A binder for this site on the Tox-PL-2 domain-containing protein from Tolypothrix sp. NIES-4075 had to cover a surface made mostly of loops, where aromatic and aliphatic side chains lay among acidic and polar ones. The problem was to bury the greasy parts without stranding the charges. Structures and binding changes here all came from computation, with nothing measured in the lab.

Target sequence: MYLKICVLRYSHGSVRRQNVPPVTSFFLYRTFCILFYICGEMSQLSDNDIYQEVGKIVANFRILECYECAQAVMQWLAENNIERKVVIIKTKKRKEYFILSTRLEQRGISDSITENGKHYGVEVRGRVFDNLSSDGLTREDWFNDFHCPSEQFIIEDSDKL

Starting minibinder: SREMDRYLRAKLKMFKDYKEILKEEYRGASGGEKAKYRRFIRAARQRIRHRRREIRRNARENQ

Here is the predicted structure of the unmutated complex.
């Protein structure tokens, strides 16, 4: 828990008057640490912390709510300055409105995860999360989870929904 | 609302039409592919059932 306690502070006049001021040196060191902290260097959530929090978020969403799930995940990641992207899988044939998920089938759920041939996930720290399970998947495992009649898909990445 | 009713009925028709396409593909498919089409036909039936329930619920809410 380290802390957002470091105050963003830049002392305007402290740096120019002294060669080796003890207080100024500590002050610059703290300011420099704060700048690295703001740039995401220190106090970054661990990958496992991120996976657990995103897993909690996605658990609030039901089948057919992948867009809303992705919105919530993207918002949380943005608020925490965590690099993220939306991953979109689409059936290549537009008449193929349904996608089935192996994850859901293994749980006895045979319903389609979409009504328009599209499904949304969010990739963070090498895992893709969606509303279908709380654990993230590698991009390859995520893609291979989905089936449509032709088995032809288009994958798109985006910085936003 | 009447706009919601039109939307739900259009979706229902779309899924019924798609189910018939899937059934045609099923009839022409080989054994392994038949199992795949059965999964999608089942999904279509579930979407049709859900949409019918939504149409009934929307009708009650518009009384």
């Amino acid at each position: 828990m380290y802390l957002k306690i470091c105050v963003l502070r830049y002392s305007h006049g402290s740096v120019r008057r002294q060669n080796v001021p003890p207080v100024t040196s500590f002050f610059l060191y703290r300011t420099f640490c704060i700048l690295f902290y703001i740039c995401g260097e220190m106090s970054q959530l661990s990958d496992n912390d991120i996976y657990q929090e995103v897993g909690k978020i996605v658990a609030n969403f039901r089948i057919l709510e992948c867009y809303e799930c992705a919105q919530a995940v993207m918002q949380w990641l943005a608020e925490n300055n965590i690099e993220r992207k939306v991953v979109i899988i689409k059936t290549k044939k537009r008449k193929e409105y349904f996608i089935l998920s192996t994850r859901l089938e293994q749980r006895g759920i045979s319903d389609s995860i979409t009504e328009n041939g599209k499904h949304y996930g969010v990739e963070v720290r090498g895992r893709v999360f969606d509303n279908l399970s709380s654990d993230g998947l590698t991009r390859e495992d995520w893609f291979n989870d989905f089936h449509c009649p032709s088995e032809q898909f288009i994958i798109e990445d985006s910085d936003k929904l | 609302s009447r706009e919601m009713d039109r939307y739900l009925r259009a979706k229902l028709k779309m899924f019924k039409d798609y189910k018939e396409i899937l059934k045609e593909e099923y009839r022409g498919a080989s054994g392994g592919e038949k199992a795949k089409y059965r999964r999608f036909i089942r999904a279509a039936r579930q979407r049709i059932r859900h949409r019918r329930r939504e149409i009934r619920r929307n009708a009650r809410e518009n009384q």

The binder had 63 residues, so any residue numbered 64 or above here is the target's. From helix 1, Met14, Phe15 and Tyr18 lay against the Glu96 to Phe98 loop. From helix 2, Phe40 and Ala44 added nonpolar contacts, while Arg39, Arg47 and Arg51 paired with target acids. Each mutant was built on, and compared with, the best design so far, which I call the working design.

The first mutant, Met14 to Arg with Gln46 to Ile, honestly looked like an improvement in predicted binding. Arg14 still leaned on Tyr97. Ile46 gave up glutamine's hydrogen bonds to Ser110 and the Asp111 backbone but packed against both residues, and Lys11 gained a salt bridge to Glu115. Packing or added positive charge may have helped, though neither mutation was tested alone. This became the working design.

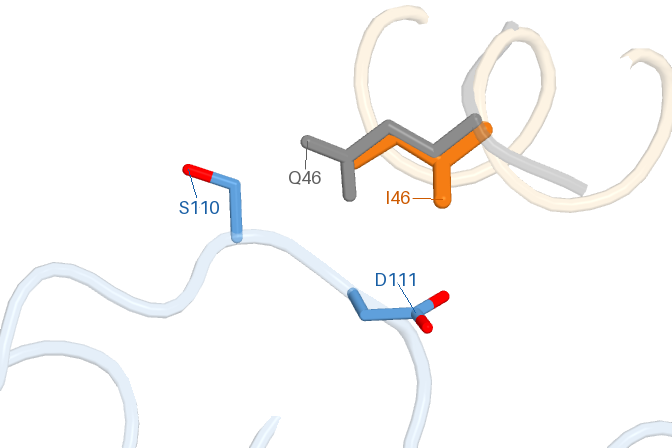
Gln46 to Ile beside Ser110 and Asp111, with the old side chain gray, the new one orange and target residues blue. Dashes in these pictures mark polar contacts in a single prediction; the text follows the consensus of the predictions, so the two can differ.

Next came Ala44 to Glu with Arg47 to Leu, and the predicted outcome was a large loss of affinity. Glu44 traded alanine's contact with Phe98 for a hydrogen bond to Tyr97. Leu47 still touched Phe98 but could not replace arginine's salt bridges to Asp111 and Glu115. Removing a cation and adding an anion probably suited this acidic patch badly.

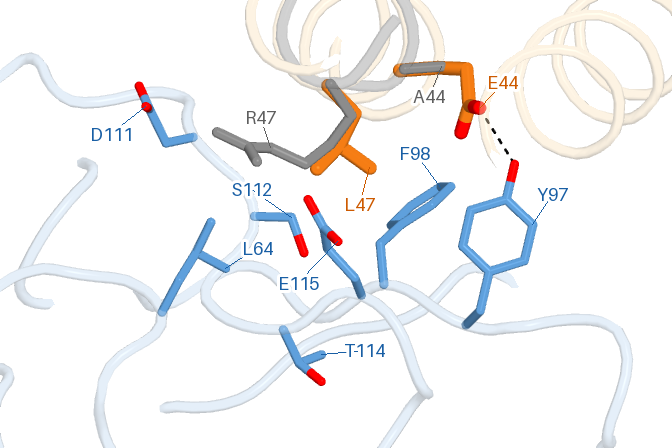
Arg47 to Leu and Ala44 to Glu near Tyr97, Phe98, Asp111 and Glu115.

Under Lys16 to Gln and Arg52 to Lys, one in each helix, modelled binding was essentially unaffected. Neither position made a lasting target contact before or after, so the working design stayed.

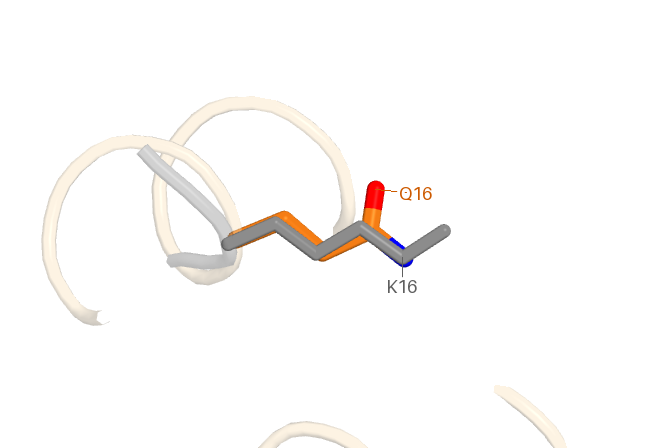
Lys16 to Gln, with no target residue close enough to draw.

For Arg42 to Lys with Ala44 to Arg, predicted binding was much lower. Lys42 kept the hydrogen bond to Ser110, and Arg44 met Phe98 as alanine had. The contacts did not explain the drop, although a long, charged side chain may have fitted poorly in alanine's place.

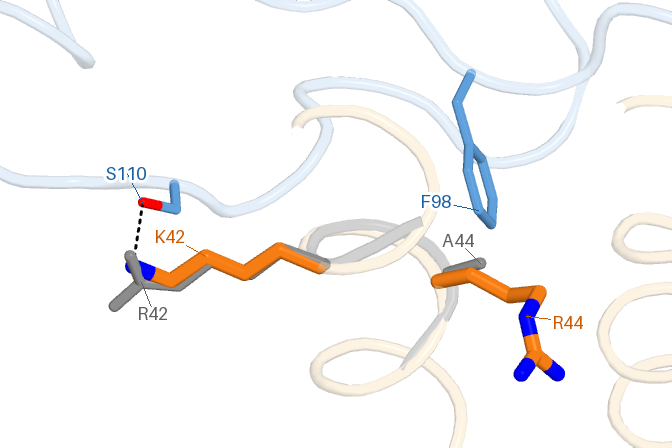
Arg42 to Lys and Ala44 to Arg with Ser110 and Phe98.

Phe15 to Thr with Ala44 to Met looked like a big step backward in the prediction. The Phe15 ring had spanned Tyr97, Phe98 and Glu115, whereas threonine reached only Phe98. Met44 stayed on Phe98, but Tyr18 slipped off Lys95 and Tyr97, and Lys11 lost its salt bridge. Helix 1 seemed less well seated.

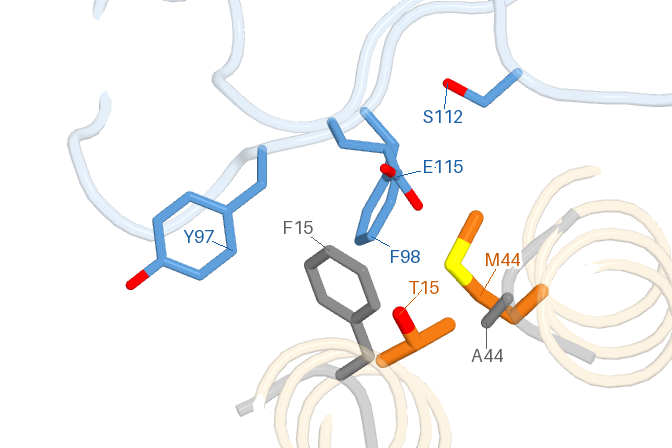
Phe15 to Thr and Ala44 to Met near Tyr97, Phe98 and Glu115.

Arg39 to Lys with Ala43 to Val gave no real change in predicted affinity. Lysine preserved both the packing on Leu100 and the salt bridge to Glu105. Valine settled against Phe98, Leu100 and Ser112, where alanine had made little contact, but Ala44 lost Phe98 and Phe40 lost His147. Gains and losses may have cancelled, and the pair was not kept.

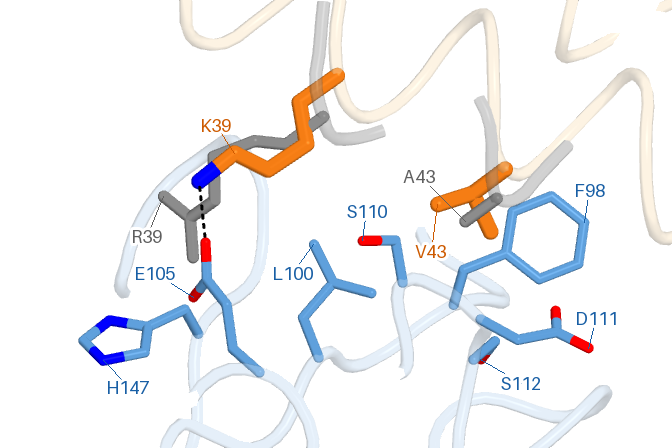
Ala43 to Val and Arg39 to Lys near Phe98, Leu100, Glu105 and Ser112.

Under Arg51 to Thr and Arg53 to Gln, both in helix 2, computed binding was better. Thr51 only grazed Glu115, giving up arginine's salt bridge, and position 53 made no steady contact either way. Lys11 now packed against Glu115, but the binder's Glu54 also came near that like charge. The contacts offered no clear explanation, though Arg51 may have been redundant beside Lys11 and Arg47. Both mutations entered the working design.

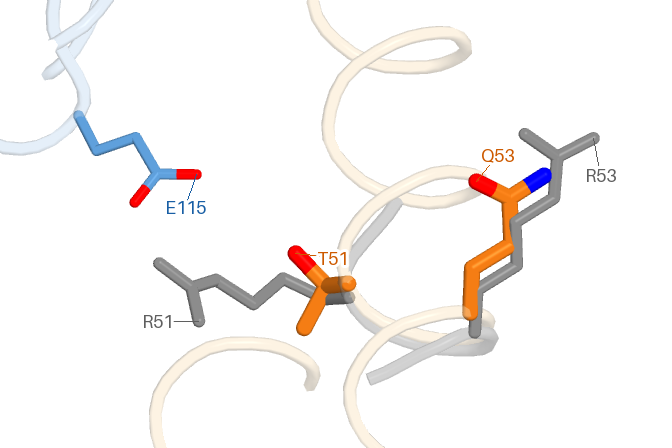
Arg51 to Thr and Arg53 to Gln, with Glu115.

For Phe15 to Ile with Arg47 to Trp, modelled binding was far lower. Isoleucine scarcely reached Phe98. Tryptophan packed against Leu64, Phe98 and Ser112 and hydrogen-bonded to the Ser112 backbone, but both of arginine's salt bridges were gone. The new contacts apparently could not cover the combined losses.

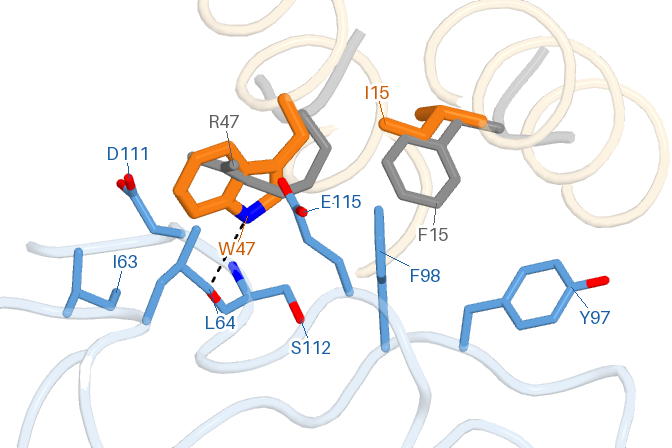
Arg47 to Trp and Phe15 to Ile near Leu64, Phe98, Ser112 and Glu115.

The Phe15 to Tyr, Tyr37 to Trp mutant looked like a step backward for predicted affinity. Tyr15 retained only Phe98, and Arg47 stopped packing on Glu115, so the added hydroxyl may have disturbed that corner. In helix 2, Trp37 made fuller contact with Pro149 than tyrosine had, while Lys36 lost its packing there.

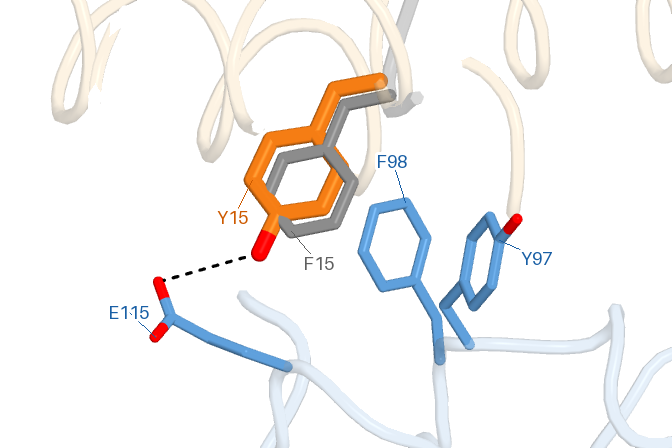
Phe15 to Tyr beside Tyr97, Phe98 and Glu115.

With Leu22 to Lys and Ile46 to Thr, the predicted outcome was about the same affinity. Lys22, in helix 1, rested on Pro149, which leucine had only brushed. Thr46 held Asp111 but not Ser110, suggesting that a smaller branched side chain could serve there. Neither was carried forward.

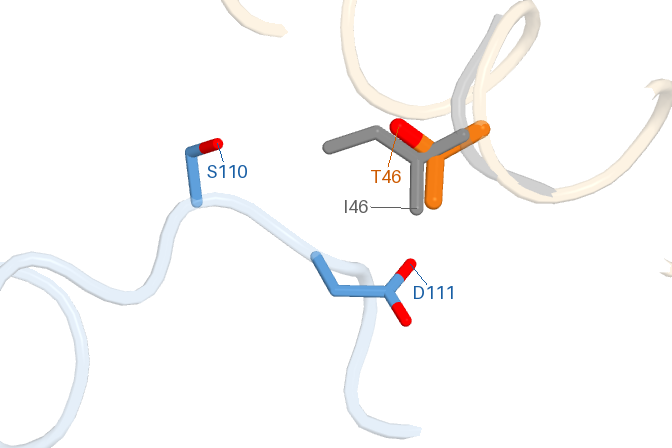
Ile46 to Thr beside Ser110 and Asp111.

Under Phe40 to Leu and Arg47 to Trp, predicted binding was much worse. No reliable bound arrangement emerged, so new contacts could not be read. The pair removed both the ring that had covered Leu100, His147, Cys148 and Pro149 and the charge that had held Asp111 and Glu115, plausibly two anchors at once.

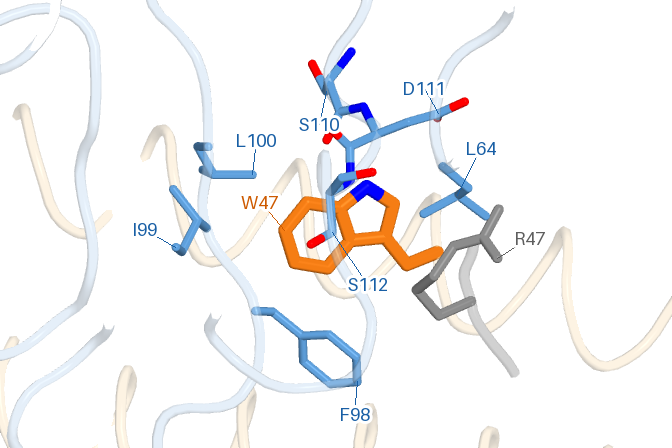
Arg47 to Trp near Phe98, Asp111 and Ser112.

For Phe15 to Met with Ala44 to Leu, computed binding was lower. Met15 touched Glu115 and hydrogen-bonded to Tyr97 through its backbone, but no longer packed on either aromatic ring. Leu44 kept Phe98. A flexible chain was probably a poor substitute for a flat ring, though the extra bulk at 44 could also have cost something.

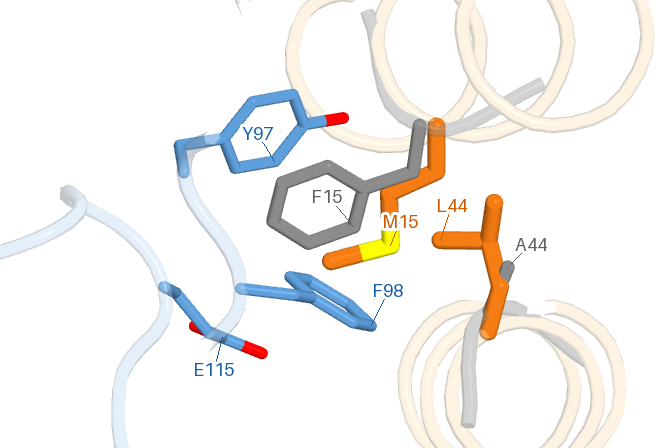
Phe15 to Met and Ala44 to Leu with Tyr97, Phe98 and Glu115.

Phe15 to Tyr with Tyr37 to Leu looked like a setback in the model. This time Tyr15 kept Tyr97 and Phe98 and hydrogen-bonded to the Glu115 backbone, while Leu37 remained marginal at Pro149. As in the earlier Tyr15 mutant, Arg47 lost its packing on Glu115. That hinted at the hydroxyl, although both mutants also lacked Tyr37.

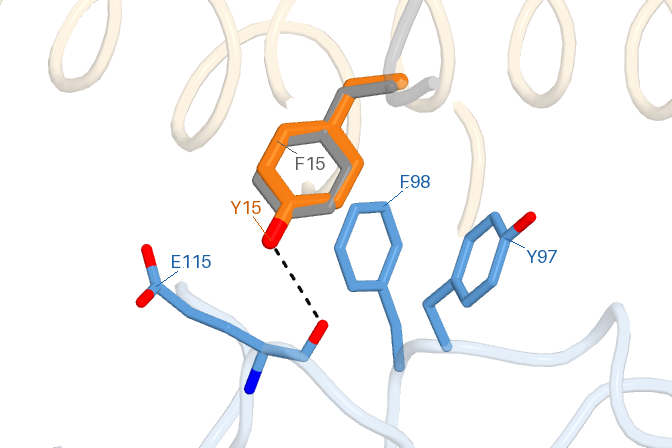
Phe15 to Tyr near Tyr97, Phe98 and Glu115.

Arg14 to Ile with Gln53 to Arg brought no appreciable change in predicted affinity. Isoleucine lay on Tyr97 as arginine had, and Arg53 stayed clear of the target. Since this undid one mutation from each accepted pair, the changes at 46 and 51 may have mattered more, though that was indirect evidence. The working design stood.

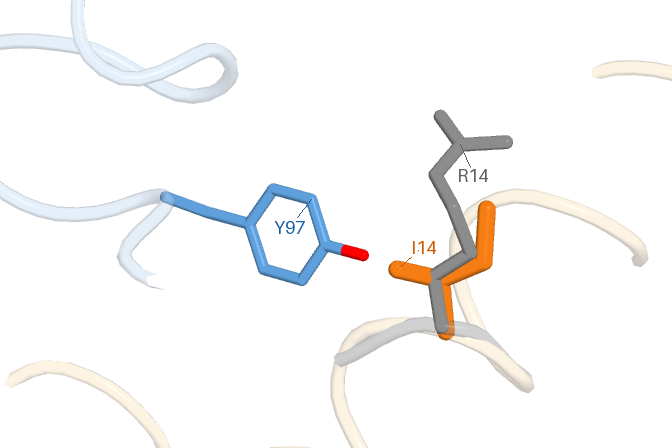
Arg14 to Ile beside Tyr97.

Under Arg42 to Gln and Arg47 to Phe, modelled binding was worse. Gln42 lost the hydrogen bond to Ser110. Phe47 spread over Leu64, Phe98, Ser112, Thr114 and Glu115 but formed no salt bridges. Broader packing apparently did not make up for losing two arginines.

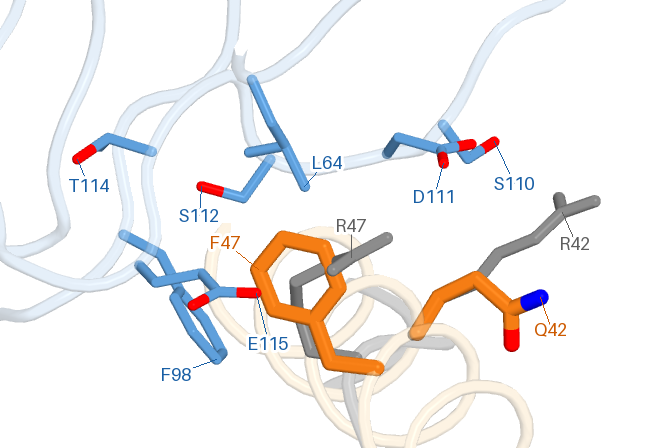
Arg47 to Phe and Arg42 to Gln near Leu64, Phe98, Ser110, Asp111 and Glu115.

For Phe15 to Val with Tyr18 to Met, predicted binding was sharply lower. Valine reached only Phe98. Tyr18 had lain along the whole stretch from Lys95 to Phe98, while methionine kept just Tyr97 and Phe98. Without its two rings, helix 1 probably covered too little of this loop.

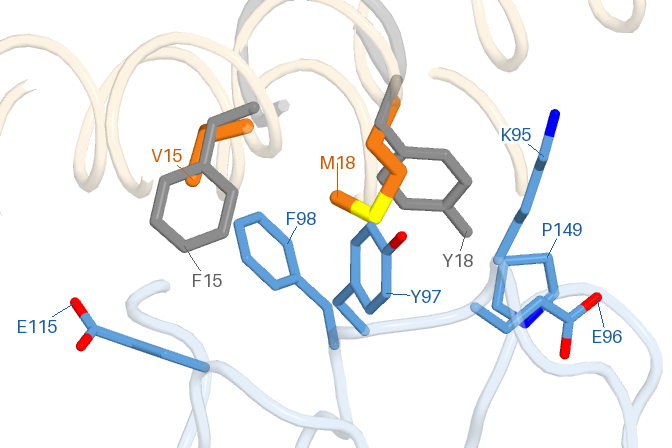
Tyr18 to Met and Phe15 to Val beside Lys95, Glu96, Tyr97, Phe98 and Glu115.

Lys11 to Ser with Lys36 to Arg looked like a loss in predicted binding. Serine let go of Glu115, removing a salt bridge that a new hydrogen bond from Arg14 to the Glu115 backbone apparently did not replace. Arg36 kept lysine's hydrogen bond to the Pro149 backbone but lost the packing. Either change could have contributed.

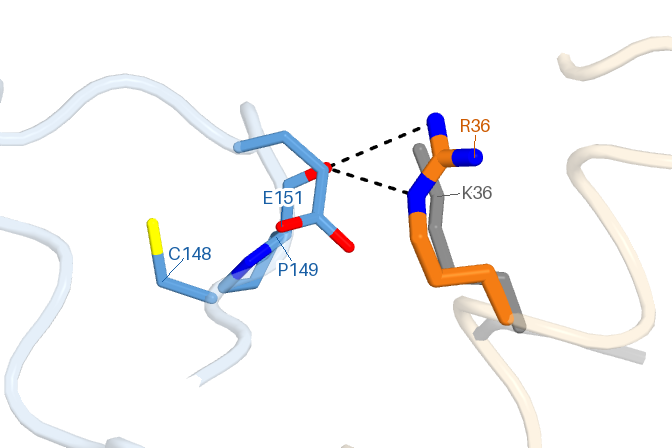
Lys36 to Arg near Cys148, Pro149 and Glu151.

Tyr18 to Arg with Phe40 to Leu gave a large predicted loss of affinity. The model could not place this binder with confidence. The rings that had covered the Lys95 to Phe98 loop and the His147 to Pro149 loop were both gone, which likely left too little to hold it in position.

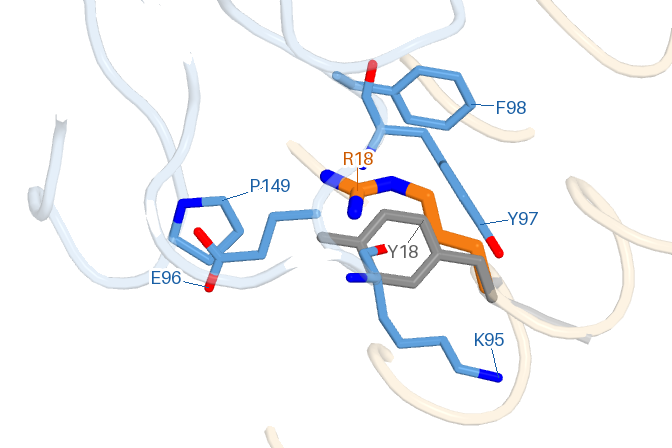
Tyr18 to Arg, laid onto the earlier design's pose, near Lys95, Glu96, Tyr97, Phe98 and Pro149.

The best design overall therefore carried Met14 to Arg, Gln46 to Ile, Arg51 to Thr and Arg53 to Gln. It was predicted to bind far better than the start, with a confidently modelled interface.

Final sequence: SREMDRYLRAKLKRFKDYKEILKEEYRGASGGEKAKYRRFIRAARIRIRHTRQEIRRNARENQ

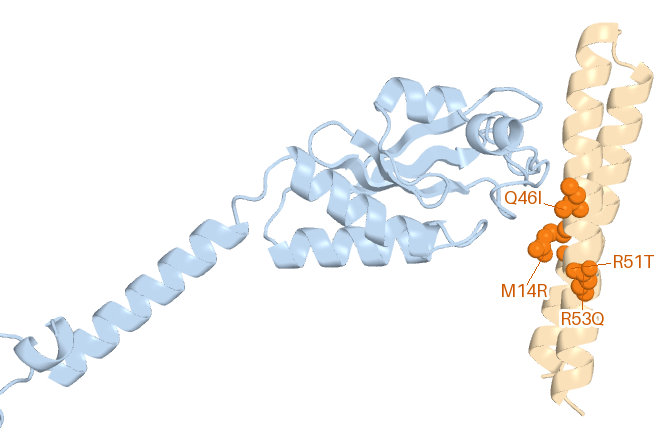
The final complex, with the target pale blue, the binder pale orange and side chains differing from the start as orange spheres.

Because mutations always came in pairs, the lessons for single positions remained inferences. The predictions favored an aromatic core on the binder: Phe15 and Tyr18 against the target loop around Tyr97 and Phe98, and Phe40 against Leu100 and His147 to Pro149. Around it they favored positive charges facing target acids, with Arg47 at Asp111 and Glu115, Lys11 at Glu115, and Arg or Lys at 39 for Glu105. Position 44 did best as a small alanine beside Phe98, while 46 accepted a branched Ile or Thr and 14 accepted Arg or Ile. The changes to avoid were replacing the core rings, even Phe15 with Tyr, enlarging Ala44, and trading the charge of Arg47 for hydrophobic bulk. Not every salt bridge was needed, however, since the best design did without the one from position 51.